# Tuning a minibinder against a Micromonospora TIGR03083 family protein

A tryptophan in a Thr-Trp-Gly-Pro loop was the landmark of this site on a TIGR03083 family protein from Micromonospora. The rest was mostly helical, mixing hydrophobic residues, glycines and charged side chains. The binder was a 74-residue helical miniprotein.

Target sequence: MSTAQRHPVTLPGGRADEAYRRVRETAATLLAGSRSAAATPVPTCPEWSVADLVTHLVEVCARVHGRVTGAEPVPVPSGAVPELLELWERLSRPVEEFLDGPMSLDRGIMVMDAFTHELDLRRALDTPPPVDHPALPIAMDVVVKGFAASLEGHGLPPVAAETEYGRWVASAGEPAATMSGPWYEVYLALAGRRSAAQIRSLRWSVDPGRWLPAFTWGPFRMPEPAEAAPRG

Starting binder: SYDLEEILKRIDDPEVKELFRRAIDMLNSPNFDEEEFNSLVEELKDKMEEKGFSEEKVAGYAFLLKVRAAFRML

A model of the two together, with the target as the first chain:
């Protein structure tokens, strides 16, 4: 009994609470050593400083906190990064309990948003990509689903993504192309952090030109100036 | 919403196109109502199934709309 290798576009059954907590703890660790980092521009979100990126993460947490607890909205002040990190830790406890529930699109997107912004923070601080991050299986599933949906919306044939961690087939059917590379490059391509030139520089089985429009989906689009590849 | 507008242009069935357009309008409205949006997405999925769209396309359109709704709520 032989079937074509295909991963259905479904959310993983992973540990969303652990993944989200790891992002928050990593941000706290990376920022504990340098208060001057707050003003550092974020290359992948060029209208933001590090302080703006942390503020965004805390604001997302505060909004989810209000929804899951029914409490009055918690204001997120324009404050120093240490105060923002303390607030984030307090607000995240009920949010992590919510994330411990059954996987859903909302939970997956919250993890993907946080994880993608950890990668933005690491880029701003010139810190290497994480190793064995618990968010990656969840976040990769979300971005592959989004890319697959974009392929369907554009009427484009399926694409396989291959990394050192596995293989995903975006959309249904036999893939007409494979893009291969380190997980970090493939993930960032699917998450709007890579230019068309950077996407073309992945290892493709065929010319990727027809698929480039599909890399614009959800909140993501290909940045005009190429972001430099991270250091390993 | 550049991706959603491009997808809208490719929808030929006028009933499906109108439901998709209404979903985009709701996403762009200052008065976004998640329950009304979810109900509209379910109506869209039902109409697409009635018109013979593939399961993958039905799920994909719904996913893209729901992703935008989720990010609006974040």
């Amino acid at each position: 009994m032989s079937t074509a290798q295909r991963h259905p576009v479904t959310l993983p059954g992973g540990r969303a609470d652990e993944a989200y907590r790891r992002v928050r703890e990593t941000a706290a660790t990376l920022l504990a050593g340098s208060r001057s980092a707050a003003a550092t521009p974020v290359p992948t979100c060029p209208e933001w400083s590090v302080a703006d990126l942390v503020t965004h993460l805390v604001e997302v947490c505060a909004r989810v906190h209000g929804r899951v607890t029914g409490a009055e909205p918690v204001p997120v002040p324009s404050g120093a990064v240490p105060e923002l990190l303390e607030l984030w830790e307090r607000l995240s406890r009920p949010v992590e309990e919510f994330l411990d529930g059954p996987m859903s699109l909302d939970r997956g997107i919250m993890v993907m948003d946080a994880f993608t912004h950890e990668l933005d923070l690491r880029r701003a601080l010139d810190t290497p990509p994480p190793v064995d991050h618990p968010a990656l299986p969840i976040a990769m599933d979300v971005v592959v689903k989004g890319f697959a949906a974009s392929l369907e919306g554009h009427g484009l044939p399926p694409v396989a993504a291959e990394t050192e961690y596995g293989r995903w087939v975006a959309s249904a059917g036999e893939p007409a192309a494979t893009m291969s590379g380190p997980w970090y490059e493939v993930y960032l391509a699917l998450a709007g952090r890579r230019s068309a030139a950077q996407i073309r520089s992945l290892r493709w089985s065929v010319d990727p030109g027809r698929w480039l429009p599909a890399f614009t989906w959800g909140p993501f689009r290909m940045p005009e100036p190429a972001e430099a590849a991270p250091r390993g | 919403s550049y991706d959603l507008e491009e997808i809208l242009k490719r929808i030929d069935d006028p009933e499906v196109k109108e439901l998709f357009r209404r979903a985009i309008d709701m996403l762009n409205s200052p008065n976004f109502d998640e329950e009304e949006f979810n109900s509209l997405v379910e109506e869209l999925k039902d109409k697409m199934e009635e018109k013979g769209f593939s399961e993958e396309k039905v799920a994909g359109y719904a996913f893209l709309l729901k992703v935008r709704a989720a990010f609006r709520m974040l």

None of these binders was made or assayed, so every structure and binding effect is a prediction. A script chose the swaps, all in the binder, and each design was compared with the parent sequence, meaning the best one up to that point.

## 1. E34R and E56A

Binder Glu34, in helix 3, sat near the like charge of target Asp106. Glu56, in helix 4, rested against target Glu152 and Ala172.

Once both swaps were made, the predicted interaction was strengthened, and this became the parent sequence. Arg34 formed a salt bridge with Asp106, Ala56 kept only the Glu152 contact, and binder Leu74 reached target Met110. Each swap removed an acid from beside a target acid, so relief of repulsion was a plausible shared cause.

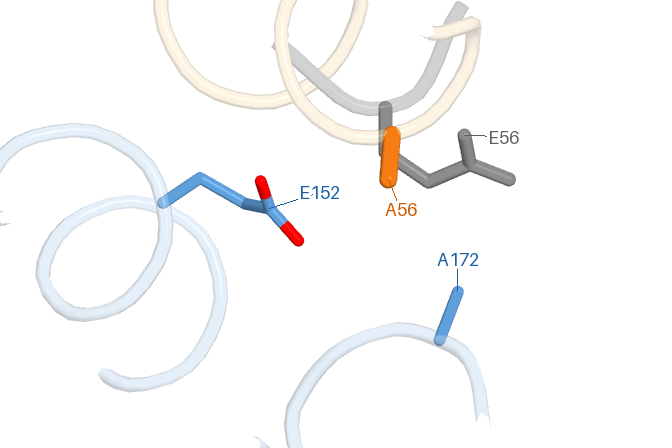
E56A beside target Glu152 and Ala172, with the old side chain gray, the new one orange and target residues blue. Each close-up shows one of several predicted models, with close polar atoms joined by dashes; some don't hold up in repeat predictions, and the text doesn't count them.

## 2. Y2H, A70T and L74M

Tyr2, in helix 1, touched target Arg221, and Ala70, in helix 4, touched target Ile109. The terminal Leu74 lay against target Val60, Ile109, Met110 and Asp113, with a backbone hydrogen bond to Arg63.

For predicted binding, the trio was beneficial, and it joined the parent sequence. His2 touched target Thr216, Met74 kept the leucine's partners, and binder Val67 lost target Leu105. Thr70 hydrogen-bonded to target Asp106 while still touching Ile109. Its hydroxyl and methyl suited that mixed surface, though no swap could be credited individually.

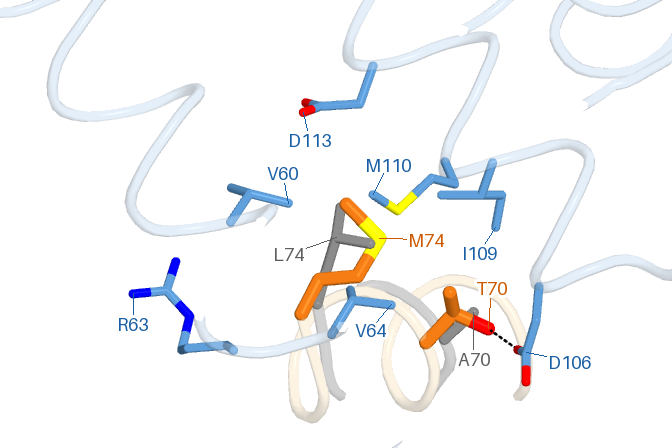
L74M and A70T among target Val60, Arg63, Asp106, Ile109, Met110 and Asp113.

## 3. A59D, R68W and F71Y

All three sat in helix 4. Ala59 had no lasting target contact, Arg68 hydrogen-bonded to the backbone of target Gly218, and Phe71 nestled against target Ile109, Met112, Asp113 and Pro219.

As modeled, the combination appeared to leave binding about the same, so the parent sequence stayed. Asp59 made no stable contact, Trp68 leaned on Gly218 without the hydrogen bond, and Tyr71 kept Ile109 and Pro219. Ring packing may have offset the lost bond.

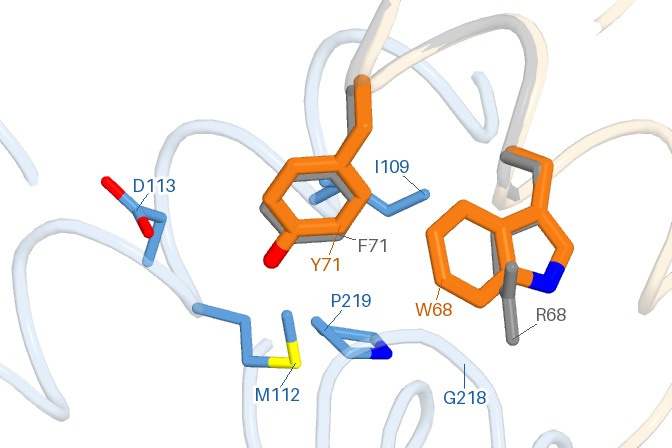
F71Y and R68W near target Ile109, Met112, Asp113, Gly218 and Pro219.

## 4. R68W, F71Y and R72K

The swaps at Arg68 (on target Gly218) and Phe71 (between target Ile109 and Pro219) returned with one at Arg72, which only grazed target Arg67.

With these made, the predicted interaction was roughly preserved. Trp68 and Tyr71 sat as before, and Lys72 remained peripheral, as might be expected when one long cation replaces another.

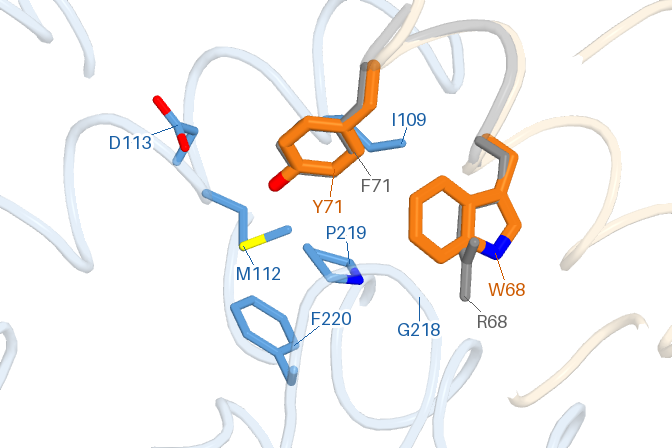
F71Y and R68W beside target Ile109, Asp113, Gly218, Pro219 and Phe220.

## 5. R68W and F71Y

Here the pair came alone, replacing the arginine bonded to target Gly218 and the phenylalanine beside target Asp113.

For computed binding, it was essentially neutral. Trp68 covered target Gly218 and Pro219, while Tyr71 hydrogen-bonded to Asp113 but lost target Met112. The new bond may only have repaid the cost of taking water away from the polar groups.

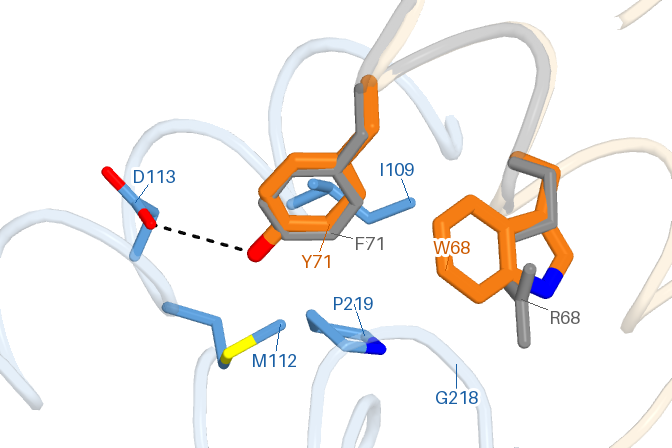
F71Y and R68W with target Ile109, Met112, Asp113, Gly218 and Pro219.

## 6. L27I, S54T and F71Y

Leu27, in helix 2, had no regular target partner, and loop residue Ser54 brushed target Glu152. Phe71 again started against target Ile109, Met112, Asp113 and Pro219.

This modeled set appeared to leave binding largely unaffected. Ile27 and Thr54 stayed uninvolved or marginal. Tyr71 kept all the ring's partners and bonded to Asp113, suggesting that the hydroxyl fitted but added little.

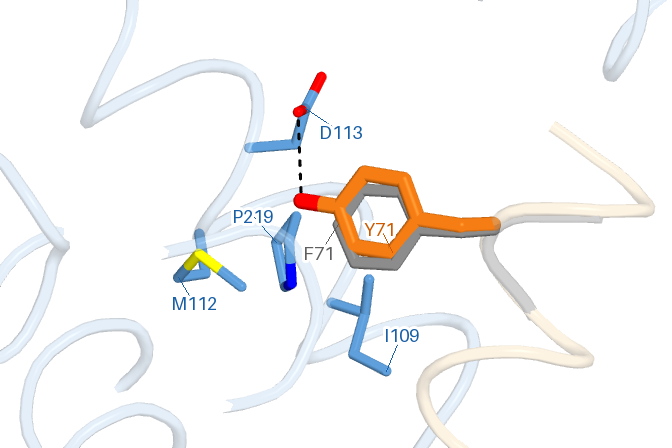
F71Y against target Ile109, Met112, Asp113 and Pro219.

## 7. D3S, V67P and M73L

Asp3, in helix 1, touched target Trp217 and hydrogen-bonded to the Gly218 backbone. In helix 4, Val67 bridged target Ile109 and Trp217, and Met73 lay against target Arg67, bonding to it through the backbone.

Once these swaps were made, the predicted interaction was severely undermined. No reliable pose emerged, so new contacts could not be read. Proline lacks the amide hydrogen a helix needs, making a disrupted helix 4 the leading suspect, though the other swaps could have contributed.

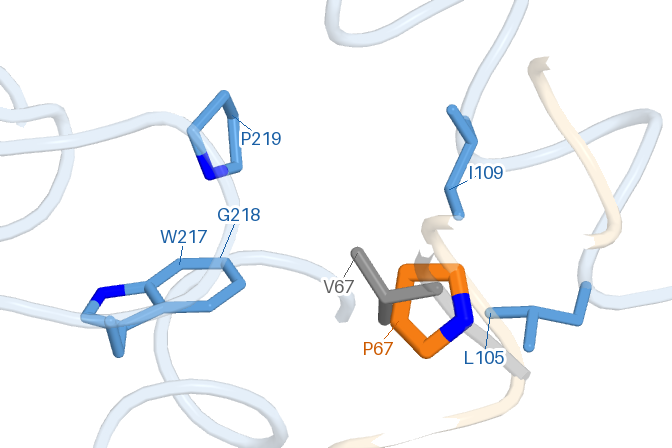
V67P, laid onto the earlier design's pose, near target Leu105, Ile109 and Trp217.

## 8. R34A, G60F and T70H

Arg34 and Thr70 both engaged target Asp106, by salt bridge and hydrogen bond respectively. Gly60, in helix 4, scarcely reached target Ala149.

For predicted binding, these swaps were strongly detrimental, and the pose shifted. Ala34 lost the bridge, Phe60 pressed on target Ala148 and Ala149, and His70 moved over to target Arg63, Ile109, Met110 and Asp113. Binder Phe63 slid off Ala149, and binder Lys57 lost its bond to target Glu152. Added bulk at close-fitting positions probably displaced the helix.

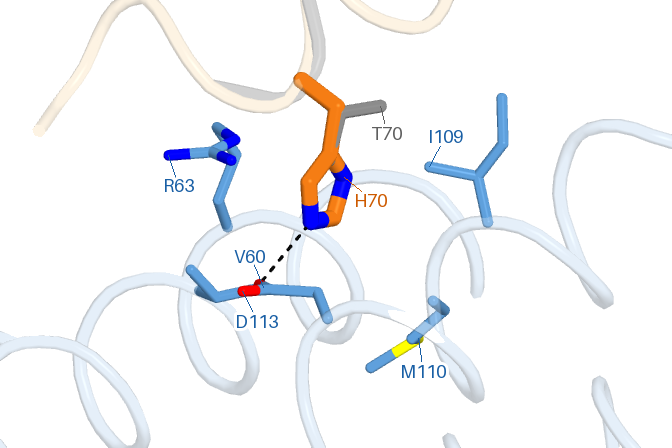
T70H near target Arg63, Ile109, Met110 and Asp113, with the old binder laid onto the new pose.

## 9. D3K and L64M

Asp3 held target Trp217 and Gly218, while Leu64, in helix 4, touched target Ala149 and Trp217.

In the model, this pair appeared to impair binding. Lys3 hydrogen-bonded instead to target Ser150, His154 and the backbones of Pro213 and Thr216. Met64 kept the leucine's partners, and binder Lys66 reached target Leu105, but binder Val67 lost Trp217. The new bonds may not have compensated for a disturbed fit around the tryptophan.

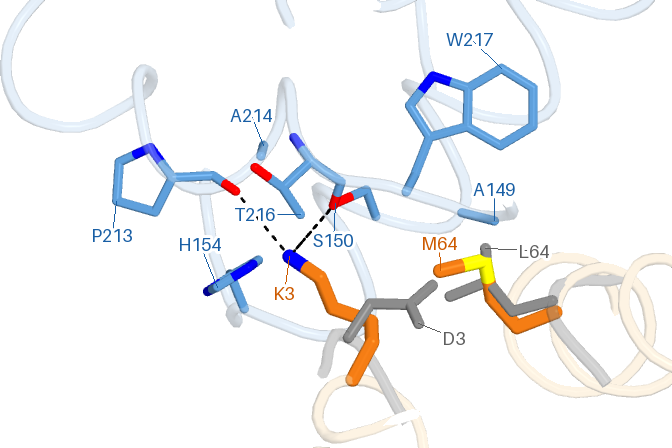
D3K and L64M around target Ala149, Ser150, His154, Pro213, Thr216 and Trp217.

## 10. K9A and R68W

Lys9, in helix 1, made no persistent target contact, and Arg68 bonded to target Gly218.

After both swaps, the predicted interaction stayed about level with the parent sequence. Ala9 remained out of contact, Trp68 lay over target Gly218 and Pro219, and binder Ala59 touched target Met1. R68W again looked like an even trade of a hydrogen bond for packing.

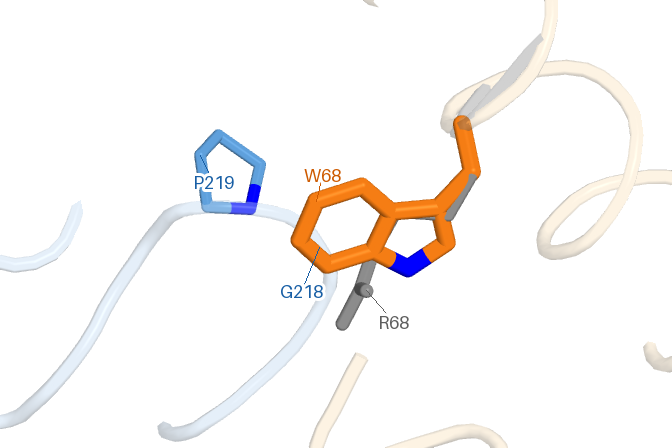
R68W over target Gly218 and Pro219.

## 11. R34A, Y61L and F71V

Arg34 paired with target Asp106, and Tyr61, in helix 4, skimmed target Glu152 and Gly153. Phe71 spanned target Ile109, Met112, Asp113 and Pro219.

For modeled binding, the set was about neutral. Ala34 lost its partner, Leu61 stayed marginal, and Val71 kept only Pro219. Binder Asp3 traded target Trp217 and Gly218 for Thr216, and binder Leu64 traded Trp217 for target Ser150. The contacts did not readily explain this tolerance, but the salt bridge, the ring and Asp3's exact bond all seemed dispensable here.

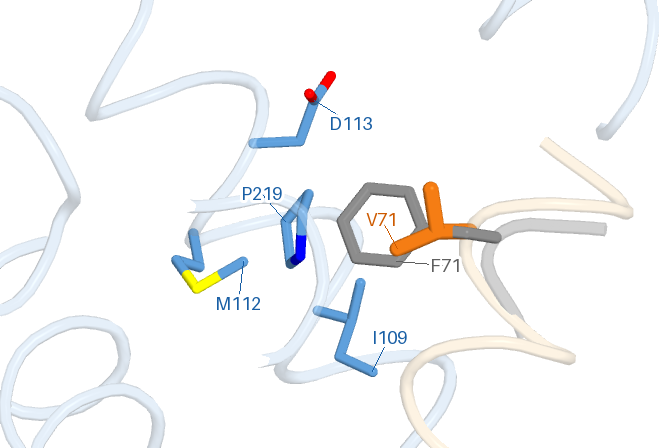
F71V facing target Ile109, Met112, Asp113 and Pro219.

## 12. A59D and F71Y

Ala59 had no consistent target partner, whereas Phe71 occupied the patch around target Ile109 and Asp113.

Modeling these together appeared to leave binding much as it was. Asp59 stayed clear, and Tyr71 bonded to Asp113 while losing target Met112. The hydroxyl again seemed to offer no net gain.

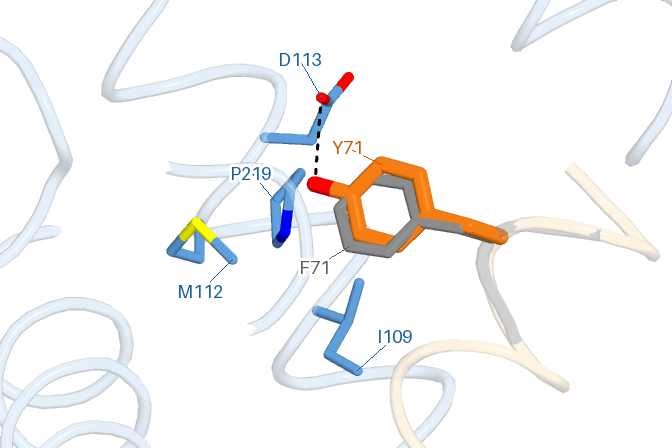
F71Y near target Ile109, Met112, Asp113 and Pro219.

## 13. R68W and T70I

Arg68 bonded to target Gly218, and Thr70 bonded to target Asp106 while touching Ile109.

Once these were swapped, the predicted interaction was approximately preserved. Trp68 covered target Gly218 and Pro219. Ile70 gave up the hydrogen bond but touched target Leu105, Asp106 and Ile109, so a branched hydrophobe could apparently stand in for threonine.

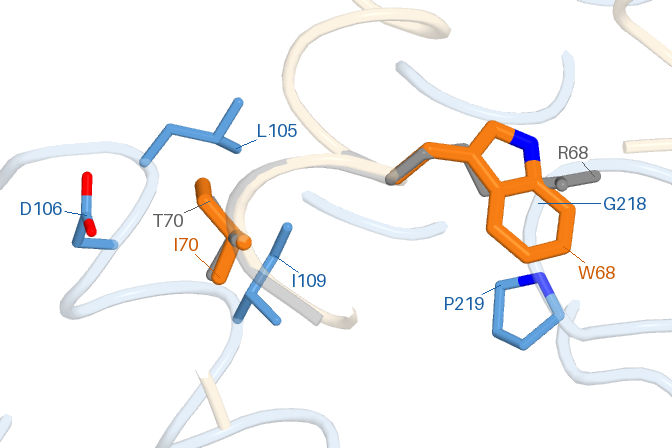
T70I and R68W with target Leu105, Asp106, Ile109, Gly218 and Pro219.

## 14. R68M and T70D

These swaps again replaced the hydrogen-bond partners of target Gly218 and Asp106.

For predicted binding, they were highly detrimental. Met68 touched target Gly218 and Pro219, much as tryptophan had, while Asp70 sat against target Asp106 and Ile109. Binder Arg34 lost its salt bridge, and binder Val67 lost target Trp217. Putting one carboxylate against another was the likelier problem, although T70D was not tried alone.

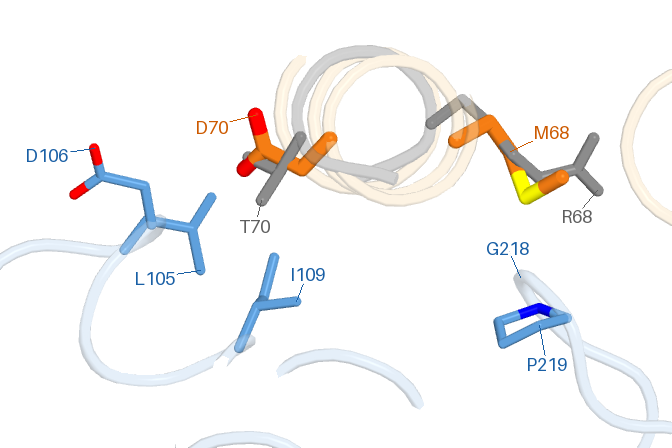
T70D and R68M with target Leu105, Asp106, Ile109, Gly218 and Pro219.

## 15. K57Y and M73Y

Lys57, in helix 4, hydrogen-bonded to the backbone of target Glu152, and Met73 rested on target Arg67.

The modeled tyrosines appeared to impair binding. Tyr73 kept the methionine's contacts, but Tyr57 touched Glu152 without bonding. Binder Ala56 lost Glu152, while binder Tyr61 gained target Gly153. Losing the lysine's bond and its positive charge near an acid may have been the cost.

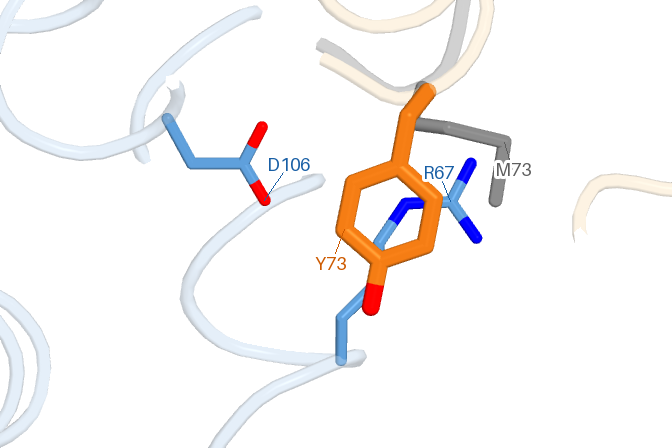
M73Y near target Arg67 and Asp106.

## 16. I7V, R10L and R68W

In helix 1, Ile7 touched target Gly153, and Arg10 lay on target His154 while bonding to the backbones of both. Arg68 bonded to target Gly218.

Once all three were made, the predicted interaction was strengthened, giving a new parent sequence. Val7 kept Gly153, Leu10 kept His154 without hydrogen bonds, and Trp68 covered Gly218 and target Pro219. Binder Asp3 gained packing on target Thr216 and Gly218, and Tyr61 on Gly153, while Leu64, Phe71 and Met74 lost target Trp217, Met112 and Ile109 respectively.

Since designs with R68W had been neutral before, the helix 1 swaps probably mattered, perhaps because shorter nonpolar side chains let that helix settle more snugly.

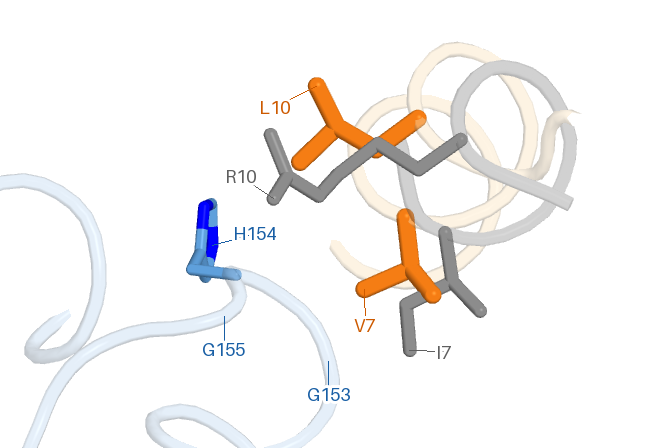
R10L and I7V beside target Gly153, His154 and Gly155.

## 17. D3R, A56H and V67I

Asp3 lay along target Thr216, Trp217 and Gly218, bonding to the glycine's backbone. Ala56 touched target Glu152, and Val67 touched target Ile109 and Trp217.

For computed binding, this combination was sharply detrimental. Arg3 kept the backbone bond but left Trp217 and approached the like charge of target Arg221. His56 bonded to Glu152 and reached target Ala172, while Ile67 kept the valine's partners. Repulsion was a plausible cause, as was crowding from the larger side chains.

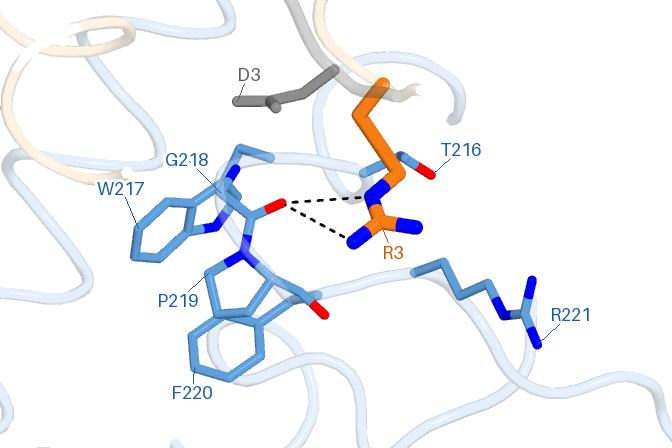
D3R along target Thr216, Trp217, Gly218, Pro219 and Arg221.

## 18. D3W and F71I

Asp3 again started on the target's Trp217 loop, and Phe71 lay between target Ile109 and Pro219.

As modeled, these swaps appeared to impair binding greatly. Trp3 touched the loop without the hydrogen bond, and Ile71 kept only Pro219. Binder Val67 lost Trp217, and Met74 lost target Met110. Because valine had been tolerated at position 71 in an earlier parent, the bulky Trp3 was the stronger suspect.

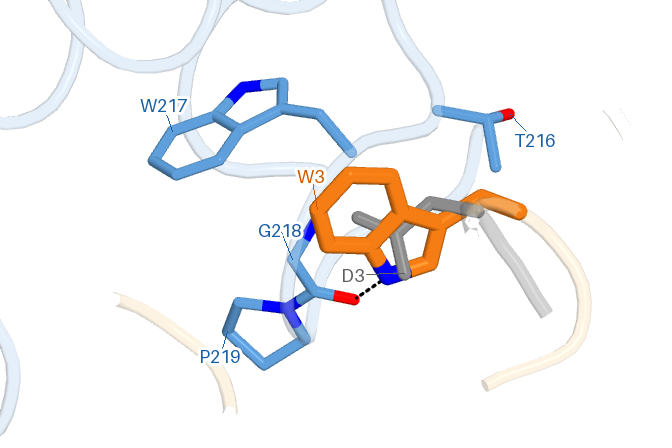
D3W against target Thr216, Trp217, Gly218 and Pro219.

## What the predictions favored

Design 16 was the best overall, with a confidently modeled interface and far better predicted binding than the start. It carried Y2H, I7V, R10L, E34R, E56A, R68W, A70T and L74M.

Final binder: SHDLEEVLKLIDDPEVKELFRRAIDMLNSPNFDREEFNSLVEELKDKMEEKGFSEAKVAGYAFLLKVWATFRMM

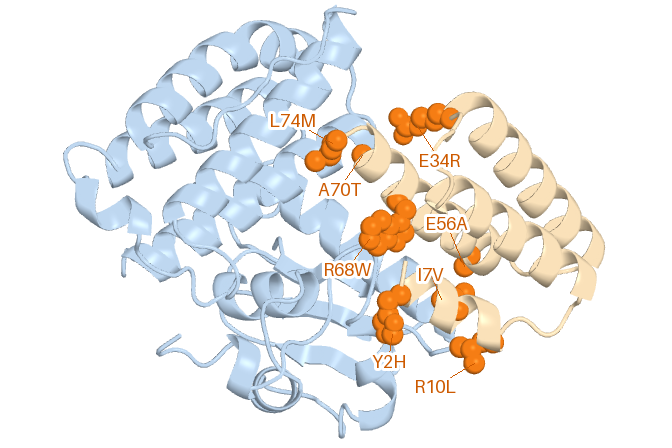
The final complex, with the target pale blue, the binder pale orange and side chains that differ from the start as orange spheres.

Binder helix 4 carried most of the interface. The predictions favored keeping its hydrophobic face: Phe63 and Leu64 around target Ala149, Val67 between target Ile109 and Trp217, and Met74 beside target Val60 and Met110. Position 68 accepted arginine or tryptophan, and position 71 accepted phenylalanine, tyrosine or valine.

Near target Asp106 and Glu152, they favored avoiding acids: arginine or alanine at binder position 34, threonine or isoleucine at 70, alanine at 56 and lysine at 57. On helix 1, they favored modest hydrophobes at 7 and 10, facing target Gly153 and His154, and aspartate at 3, since every design replacing it fared worse.

Because swaps always came in groups, the warnings remained inferences. The predictions argued against proline within helix 4, a bulky ring at position 60, histidine or aspartate at 70, and large or positive side chains at position 3 beside the target's tryptophan loop.